A binder at this site on a CENP-V/GFA domain-containing protein from Gammaproteobacteria faces mixed chemistry. The target's hydrophobic and aromatic side chains lie among charged groups and hydroxyls, so covering the former risks taking water away from the latter without offering them new partners. The binder here is a nanobody. Nothing has been measured: all structures and outcomes come from computation.

Target sequence: MHQGRCLCGGVTISTTEPVRDVTACHCGMCQTWGGGPLMAVECKGAAIAIDGEENIVRWQSSAWAERAFCRVCGTHLFYRLRDSDIYEIPAGFFSDEANKRLVSQIYIDNKPGYYSFAEQTPMLTEQDIIALYSSKT

Starting nanobody: ELQLVESGGGLVQAGGSLTVSCAASGFTFSSAYMGWSRQAPGKERELVAYIGSGGSTSYEDTVKGRFTISRDNAKNTLYLQMNSLKPEDTAMYYCARGLPFADRLAYWGQGTQVTVSG

This is the structural model for those sequences.
């Protein structure tokens, strides 16, 4: 059981899944939302428990997606596709988890020029994301 | 390789009905987030209807109750059934897909013209 909490403690999210693989999203929406890439872990909704729902503000960032934050402290909680049970939770939300690793980067062709990560990871462009979400699974 | 081809547009009298369709290829249609946008002369392009991979739908307020978006995953085809058409529905209609995270529409075809005469 792994637990994260927002800065004020009003929202907690627990997962039974490992908190390890971090993906960085460099798209413009993520940059504007958080001031840099979204560094997220994926959690299945079936494997999480959320306390403090009354403190969660959900914003429809598109017809297919929402972004959520705590109404009290502003801590970003997740990005979620409406038809998906996958929560993209900022890695720092699970602050006690020591074994997180950056394993991939997406929308790399949207990345601003003022930073780069030293980690050698797969780097997917917008075109690669289109093909990936078109993939067979 | 990735293609969206719209068809079915035409001239219709106010109060009439029309169905436009979009043939998709080059990606896994059943998992895609799809929509219809329209652009009238001198106006910005606007999303009028959306359908998710799981079948959820949403509509712009001005078309709600008159337009129905649907998909046939076996034929890789997106549809927009337009009823009770008004002259203000006159526009070029475009098929589009949604991009996760970026929250933008992508991959527009040539569009299909719908013209509603009063």
């Amino acid at each position: 059981m792994h637990q994260g909490r927002c800065l004020c403690g009003g929202v907690t999210i627990s997962t039974t899944e490992p908190v390890r693989d971090v993906t960085a999203c460099h798209c413009g929406m993520c940059q504007t939302w958080g001031g840099g890439p979204l560094m997220a872990v994926e959690c299945k909704g079936a494997a999480i428990a959320i306390d403090g729902e009354e403190n969660i503000v959900r914003w429809q960032s598109s017809a297919w997606a929402e972004r959520a934050f705590c109404r009290v402290c502003g801590t970003h909680l997740f990005y979620r596709l409406r038809d998906s049970d996958i929560y993209e939770i900022p890695a720092g939300f699970f602050s006690d988890e020591a074994n997180k690793r950056l394993v991939s980067q997406i929308y790399i062709d949207n990345k601003p020029g003022y930073y780069s990560f030293a980690e050698q990871t797969p780097m997917l462009t917008e075109q690669d994301i289109i093909a990936l979400y078109s993939s067979k699974t | 390789e990735l293609q969206l081809v719209e068809s079915g547009g035409g001239l219709v009298q106010a109060g009439g009905s029309l169905t436009v369709s979009c043939a998709a290829s080059g990606f896994t249609f059943s998992s895609a987030y799809m929509g219809w946008s329209r652009q009238a002369p001198g106006k910005e392009r606007e999303l009028v209807a959306y359908i998710g991979s799981g079948g959820s739908t949403s509509y712009e307020d001005t078309v709600k109750g008159r337009f129905t978006i649907s998909r046939d995953n076996a034929k890789n085809t997106l549809y927009l059934q337009m009823n009770s058409l008004k002259p203000e529905d006159t526009a070029m209609y475009y098929c589009a897909r949604g991009l996760p995270f970026a929250d933008r529409l992508a991959y527009w075809g040539q569009g299909t013209q719908v013209t509603v005469s009063g």

Residues are numbered sequentially along each chain, not by an antibody scheme. Each candidate is built on the best design so far and compared with it.

## Candidate 1: R97L and L105W

Two CDR3 changes, R97L and L105W, together give a better predicted binder. R97 only grazes target I130, Y133 and S134, whereas leucine settles against I130. At position 105, tryptophan keeps leucine's contact with target W64 and offers a broader surface. Both plausibly suit these hydrophobic partners, but their effects cannot be separated. Both are carried forward.

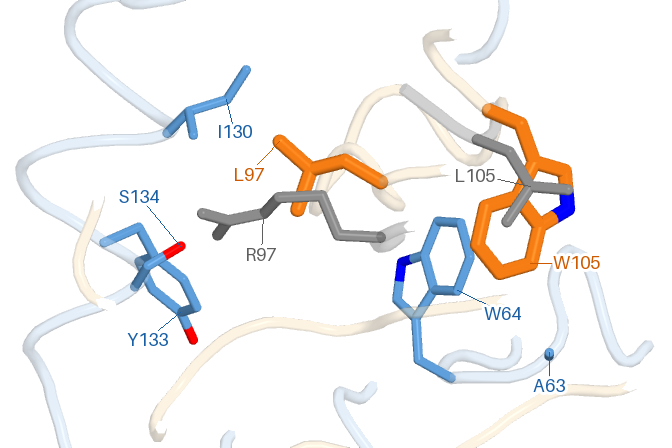
R97L and L105W near target W64 and I130, with old side chains gray, new ones orange and target residues blue. These views use one predicted model apiece and draw its polar contacts as dashes; some don't hold up in repeat predictions, and the text doesn't count them.

## Candidate 2: S31K

S31K in CDR1 leaves predicted binding about the same. Lysine still rests against target S134 but lacks serine's hydrogen bond to its backbone, suggesting that this bond contributes little. Serine stays.

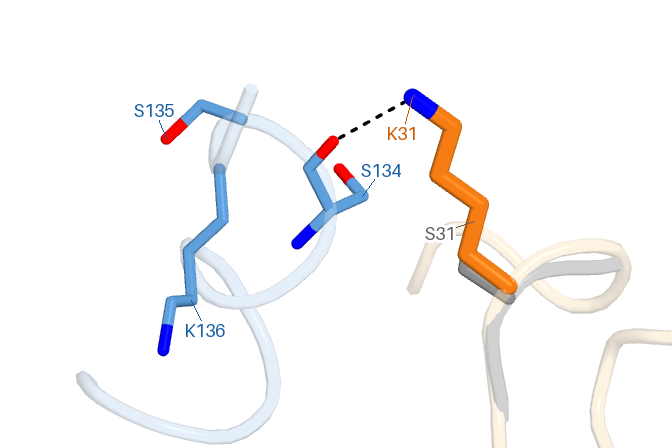
S31K beside target S134, S135 and K136.

## Candidate 3: D103T

With D103T in CDR3, the nanobody is a far poorer predicted binder. Aspartate forms a salt bridge with target R67 and hydrogen bonds with target S61, S62, W64 and Y79. A neutral threonine probably cannot satisfy this cluster of donors as a carboxylate does. The candidate cannot be placed reliably on the target, so its contacts are unknown. D103 is retained.

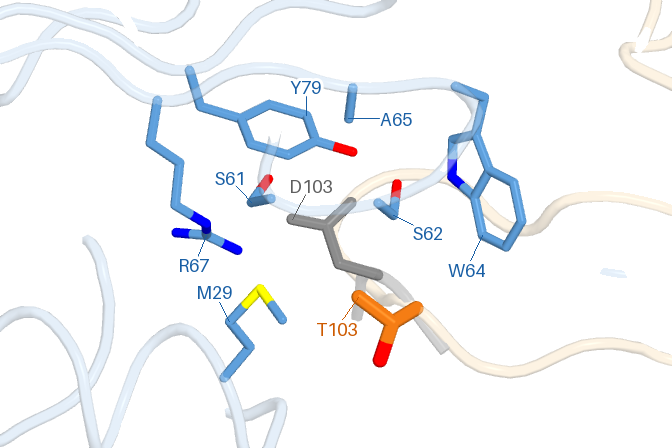
D103T among target S61, S62, W64, R67 and Y79.

## Candidate 4: S53K

The CDR2 change S53K makes a poorer predicted binder and is dropped. Serine's backbone hydrogen-bonds to target D83, while lysine merely brushes D83 and S84. No salt bridge forms despite the nearby acid, and the longer side chain may keep the loop from approaching closely.

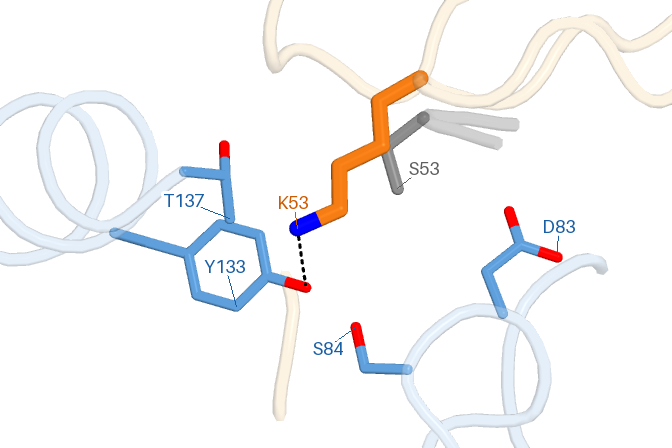
S53K near target D83 and S84.

## Candidate 5: Y33L

Y33L in CDR1 yields a comparable predicted binder. Leucine lies against target W64 as tyrosine does, so an aliphatic side chain appears sufficient for this contact. With no advantage to the change, Y33 remains.

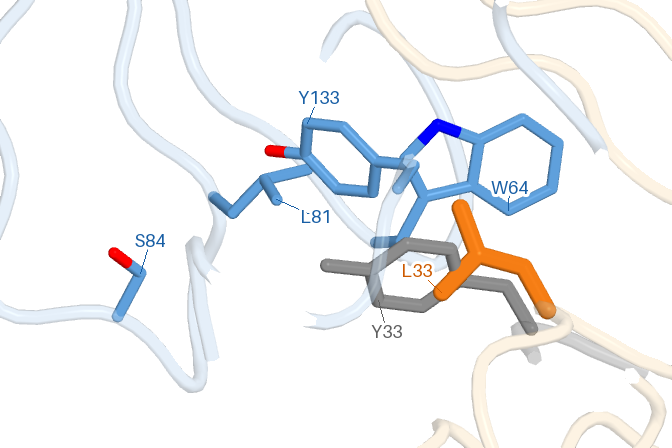
Y33L with target W64, L81 and Y133.

## Candidate 6: P100N

A far poorer predicted binder results from P100N in CDR3. The backbone hydrogen bond to target Y107 survives, but the side chain trades target Y133 for L81, and binder S56 loses its bond to target D83. Proline's ring probably supplies both a nonpolar surface and a restraint on the loop, neither of which asparagine matches. Proline is kept.

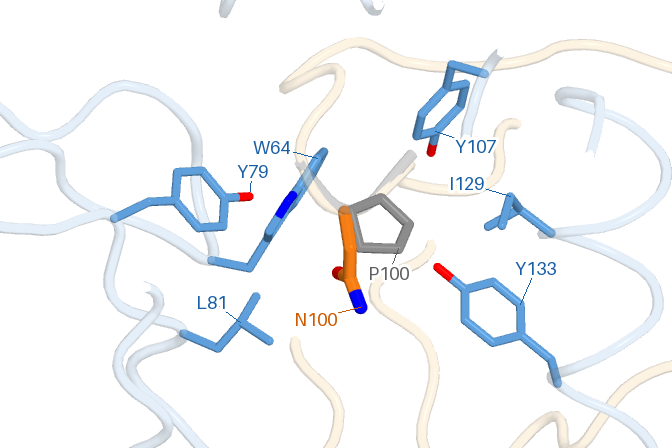
P100N among target L81, Y107 and Y133.

## Candidate 7: F27N

The candidate with F27N in CDR1 is a better predicted binder and becomes the best design so far. Phenylalanine rests on target I130, whereas asparagine only skims target S134. Binder L2 also leaves I130, and binder S31 loses a bond to the S134 backbone. These losses do not explain the improvement, though CDR1 may sit more easily without the bulky ring.

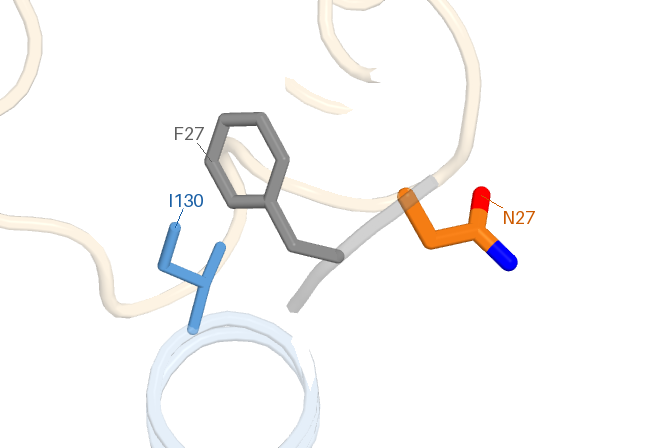
F27N near target I130.

## Candidate 8: L99V

Shortening a CDR3 side chain with L99V produces a poorer predicted binder. Valine keeps the contacts with target E126 and I130 and adds target Y107, but the backbone hydrogen bond to target W64 disappears. The binder's own Y107 also loses its bond to E126. Branching next to the backbone may shift the loop unfavorably, and L99 stays.

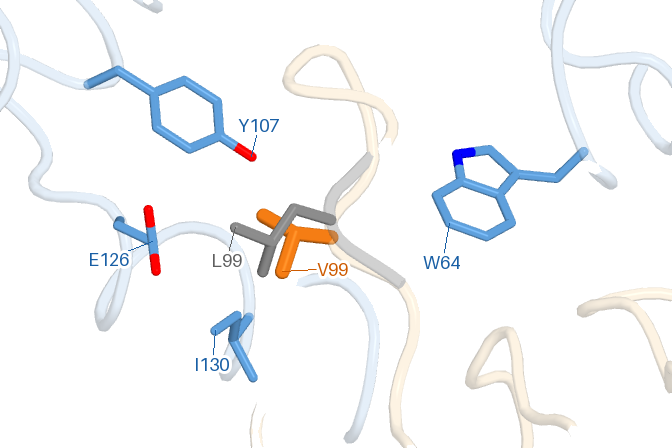
L99V with target W64, Y107, E126 and I130.

## Candidate 9: R104L

R104L in CDR3 makes the nanobody a far poorer predicted binder. Arginine forms a salt bridge with target E126, while leucine makes only glancing contact with target W64. Binder Y107 also loses its hold on target E126, Q127 and I130. The charge pair likely helps secure the loop against this helix, and the change is not kept.

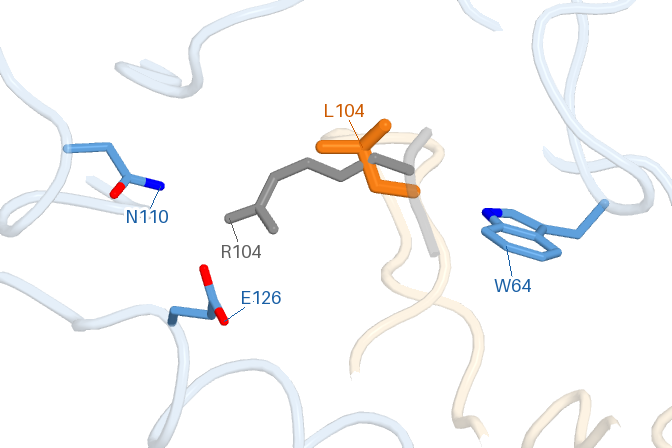
R104L near target W64, N110 and E126.

## Candidate 10: F29I

With F29I in CDR1, the design is a better predicted binder, and the change is carried forward. Both residues have only marginal contact with target S134, but binder A32 now lies against it. The benefit may be indirect, with the smaller side chain letting CDR1 settle against the end of the target helix.

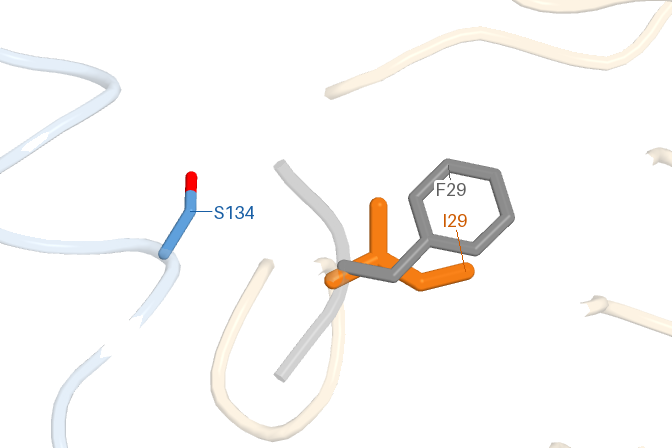
F29I beside target S134.

## Candidate 11: S31Y

S31Y gives neither a better nor a poorer predicted binder. In the best design so far, this CDR1 serine hydrogen-bonds to the backbone of target Y133, S134 and K136. Tyrosine keeps only the backbone-to-backbone bond with S134 and lies along S134, S135 and K136. Added packing may offset the lost bonds. Serine remains.

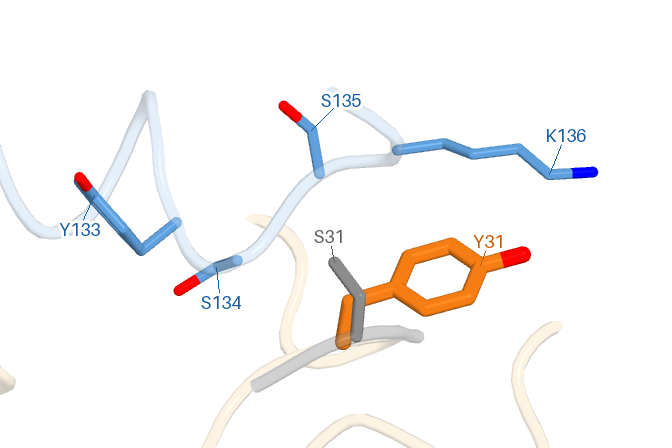
S31Y along target Y133, S134, S135 and K136.

## Candidate 12: S56N

Predicted binding is essentially unchanged by S56N in CDR2, which is not adopted. Asparagine touches target D83 without serine's hydrogen bond, while binder G26 and N27 gain contacts with the target's tail, perhaps in compensation. Binder L99 also loses its bond to target W64, so that loss alone may not explain the L99V result.

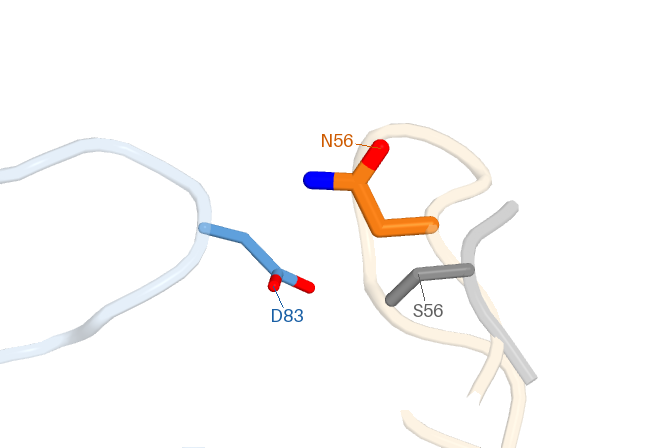
S56N beside target D83.

## Candidate 13: S31R

The S31R candidate is a similar predicted binder to the best design so far. Arginine gives up serine's hydrogen bonds and scarcely reaches target L132 and Y133. Meanwhile, binder G26 and T28 form backbone bonds with target T137 and S135, respectively, suggesting that CDR1 can meet this tail in several ways. S31 is retained.

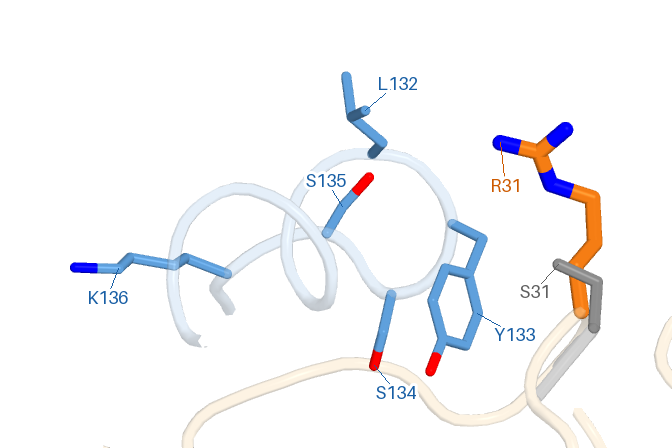
S31R near target L132, Y133, S134 and S135.

## Candidate 14: S30K

S30K in CDR1 makes little difference to predicted binding and is set aside. Serine's backbone bond with target S134 gives way to a faint contact, while binder S31 gains packing against target S134 and S135. Again, a neighbor seems to make up the loss.

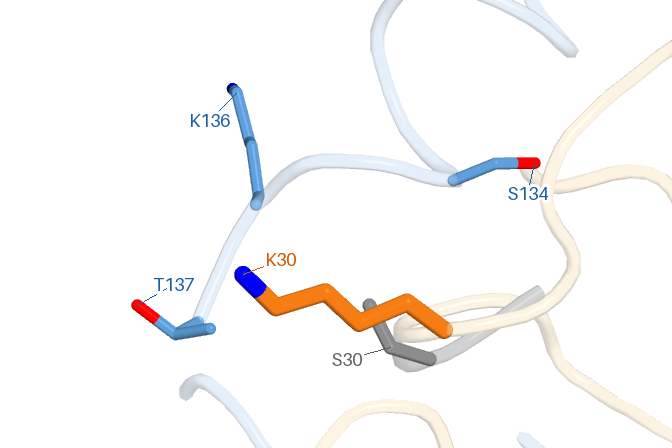
S30K with target S134, K136 and T137.

## Candidate 15: L99I and R104L

Pairing L99I with R104L in CDR3 gives a far poorer predicted binder. Like valine, I99 contacts target Y107, E126 and I130 but lacks the backbone bond to target W64. L104 forfeits arginine's salt bridge with target E126 and hydrogen bond to target N110. R104L is very damaging alone and could account for this result, leaving the effect of L99I uncertain. Neither is kept.

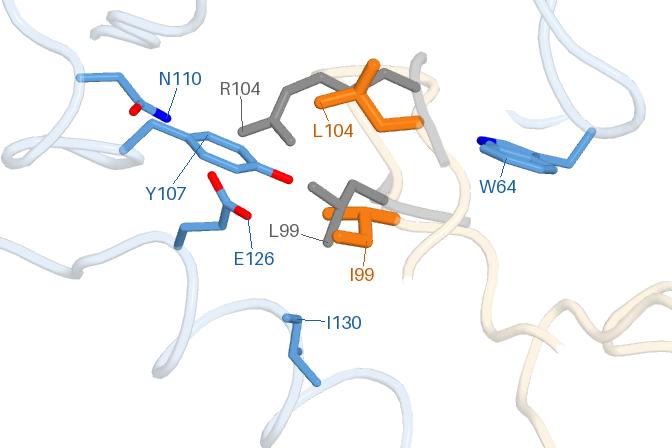
L99I and R104L among target W64, Y107, N110, E126 and I130.

## The resulting design

Candidate 10 is the best overall. It carries F27N, F29I, R97L and L105W and is a far better predicted binder than the starting nanobody, with a confidently modelled interface.

Final sequence: ELQLVESGGGLVQAGGSLTVSCAASGNTISSAYMGWSRQAPGKERELVAYIGSGGSTSYEDTVKGRFTISRDNAKNTLYLQMNSLKPEDTAMYYCALGLPFADRWAYWGQGTQVTVSG

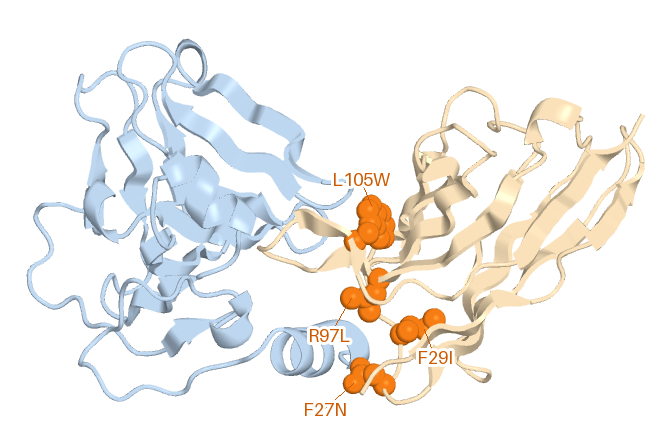
The whole complex, with the target pale blue, the binder pale orange and side chains that differ from the start as orange spheres.

## What this target wants

The predictions favor an interface centered on CDR3, with aspartate at 103 facing target R67 and nearby donors, arginine at 104 pairing with target E126, and proline at 100 against target Y133. Around these they favor hydrophobic side chains: leucine at 99, and L97 and W105, tested only together, against target I130 and W64. Binder F101 packs among target Y79, I106 and Y107, though no candidate tests it.

In CDR2, the predictions prefer serine to lysine at 53, beside target D83. In CDR1, they prefer asparagine at 27 and isoleucine at 29 to phenylalanine. Positions 30, 31, 33 and 56 tolerate the changes tried without benefit. For predicted binding, the changes most to be avoided are those that remove the charge at 103 or 104 or the proline ring at 100.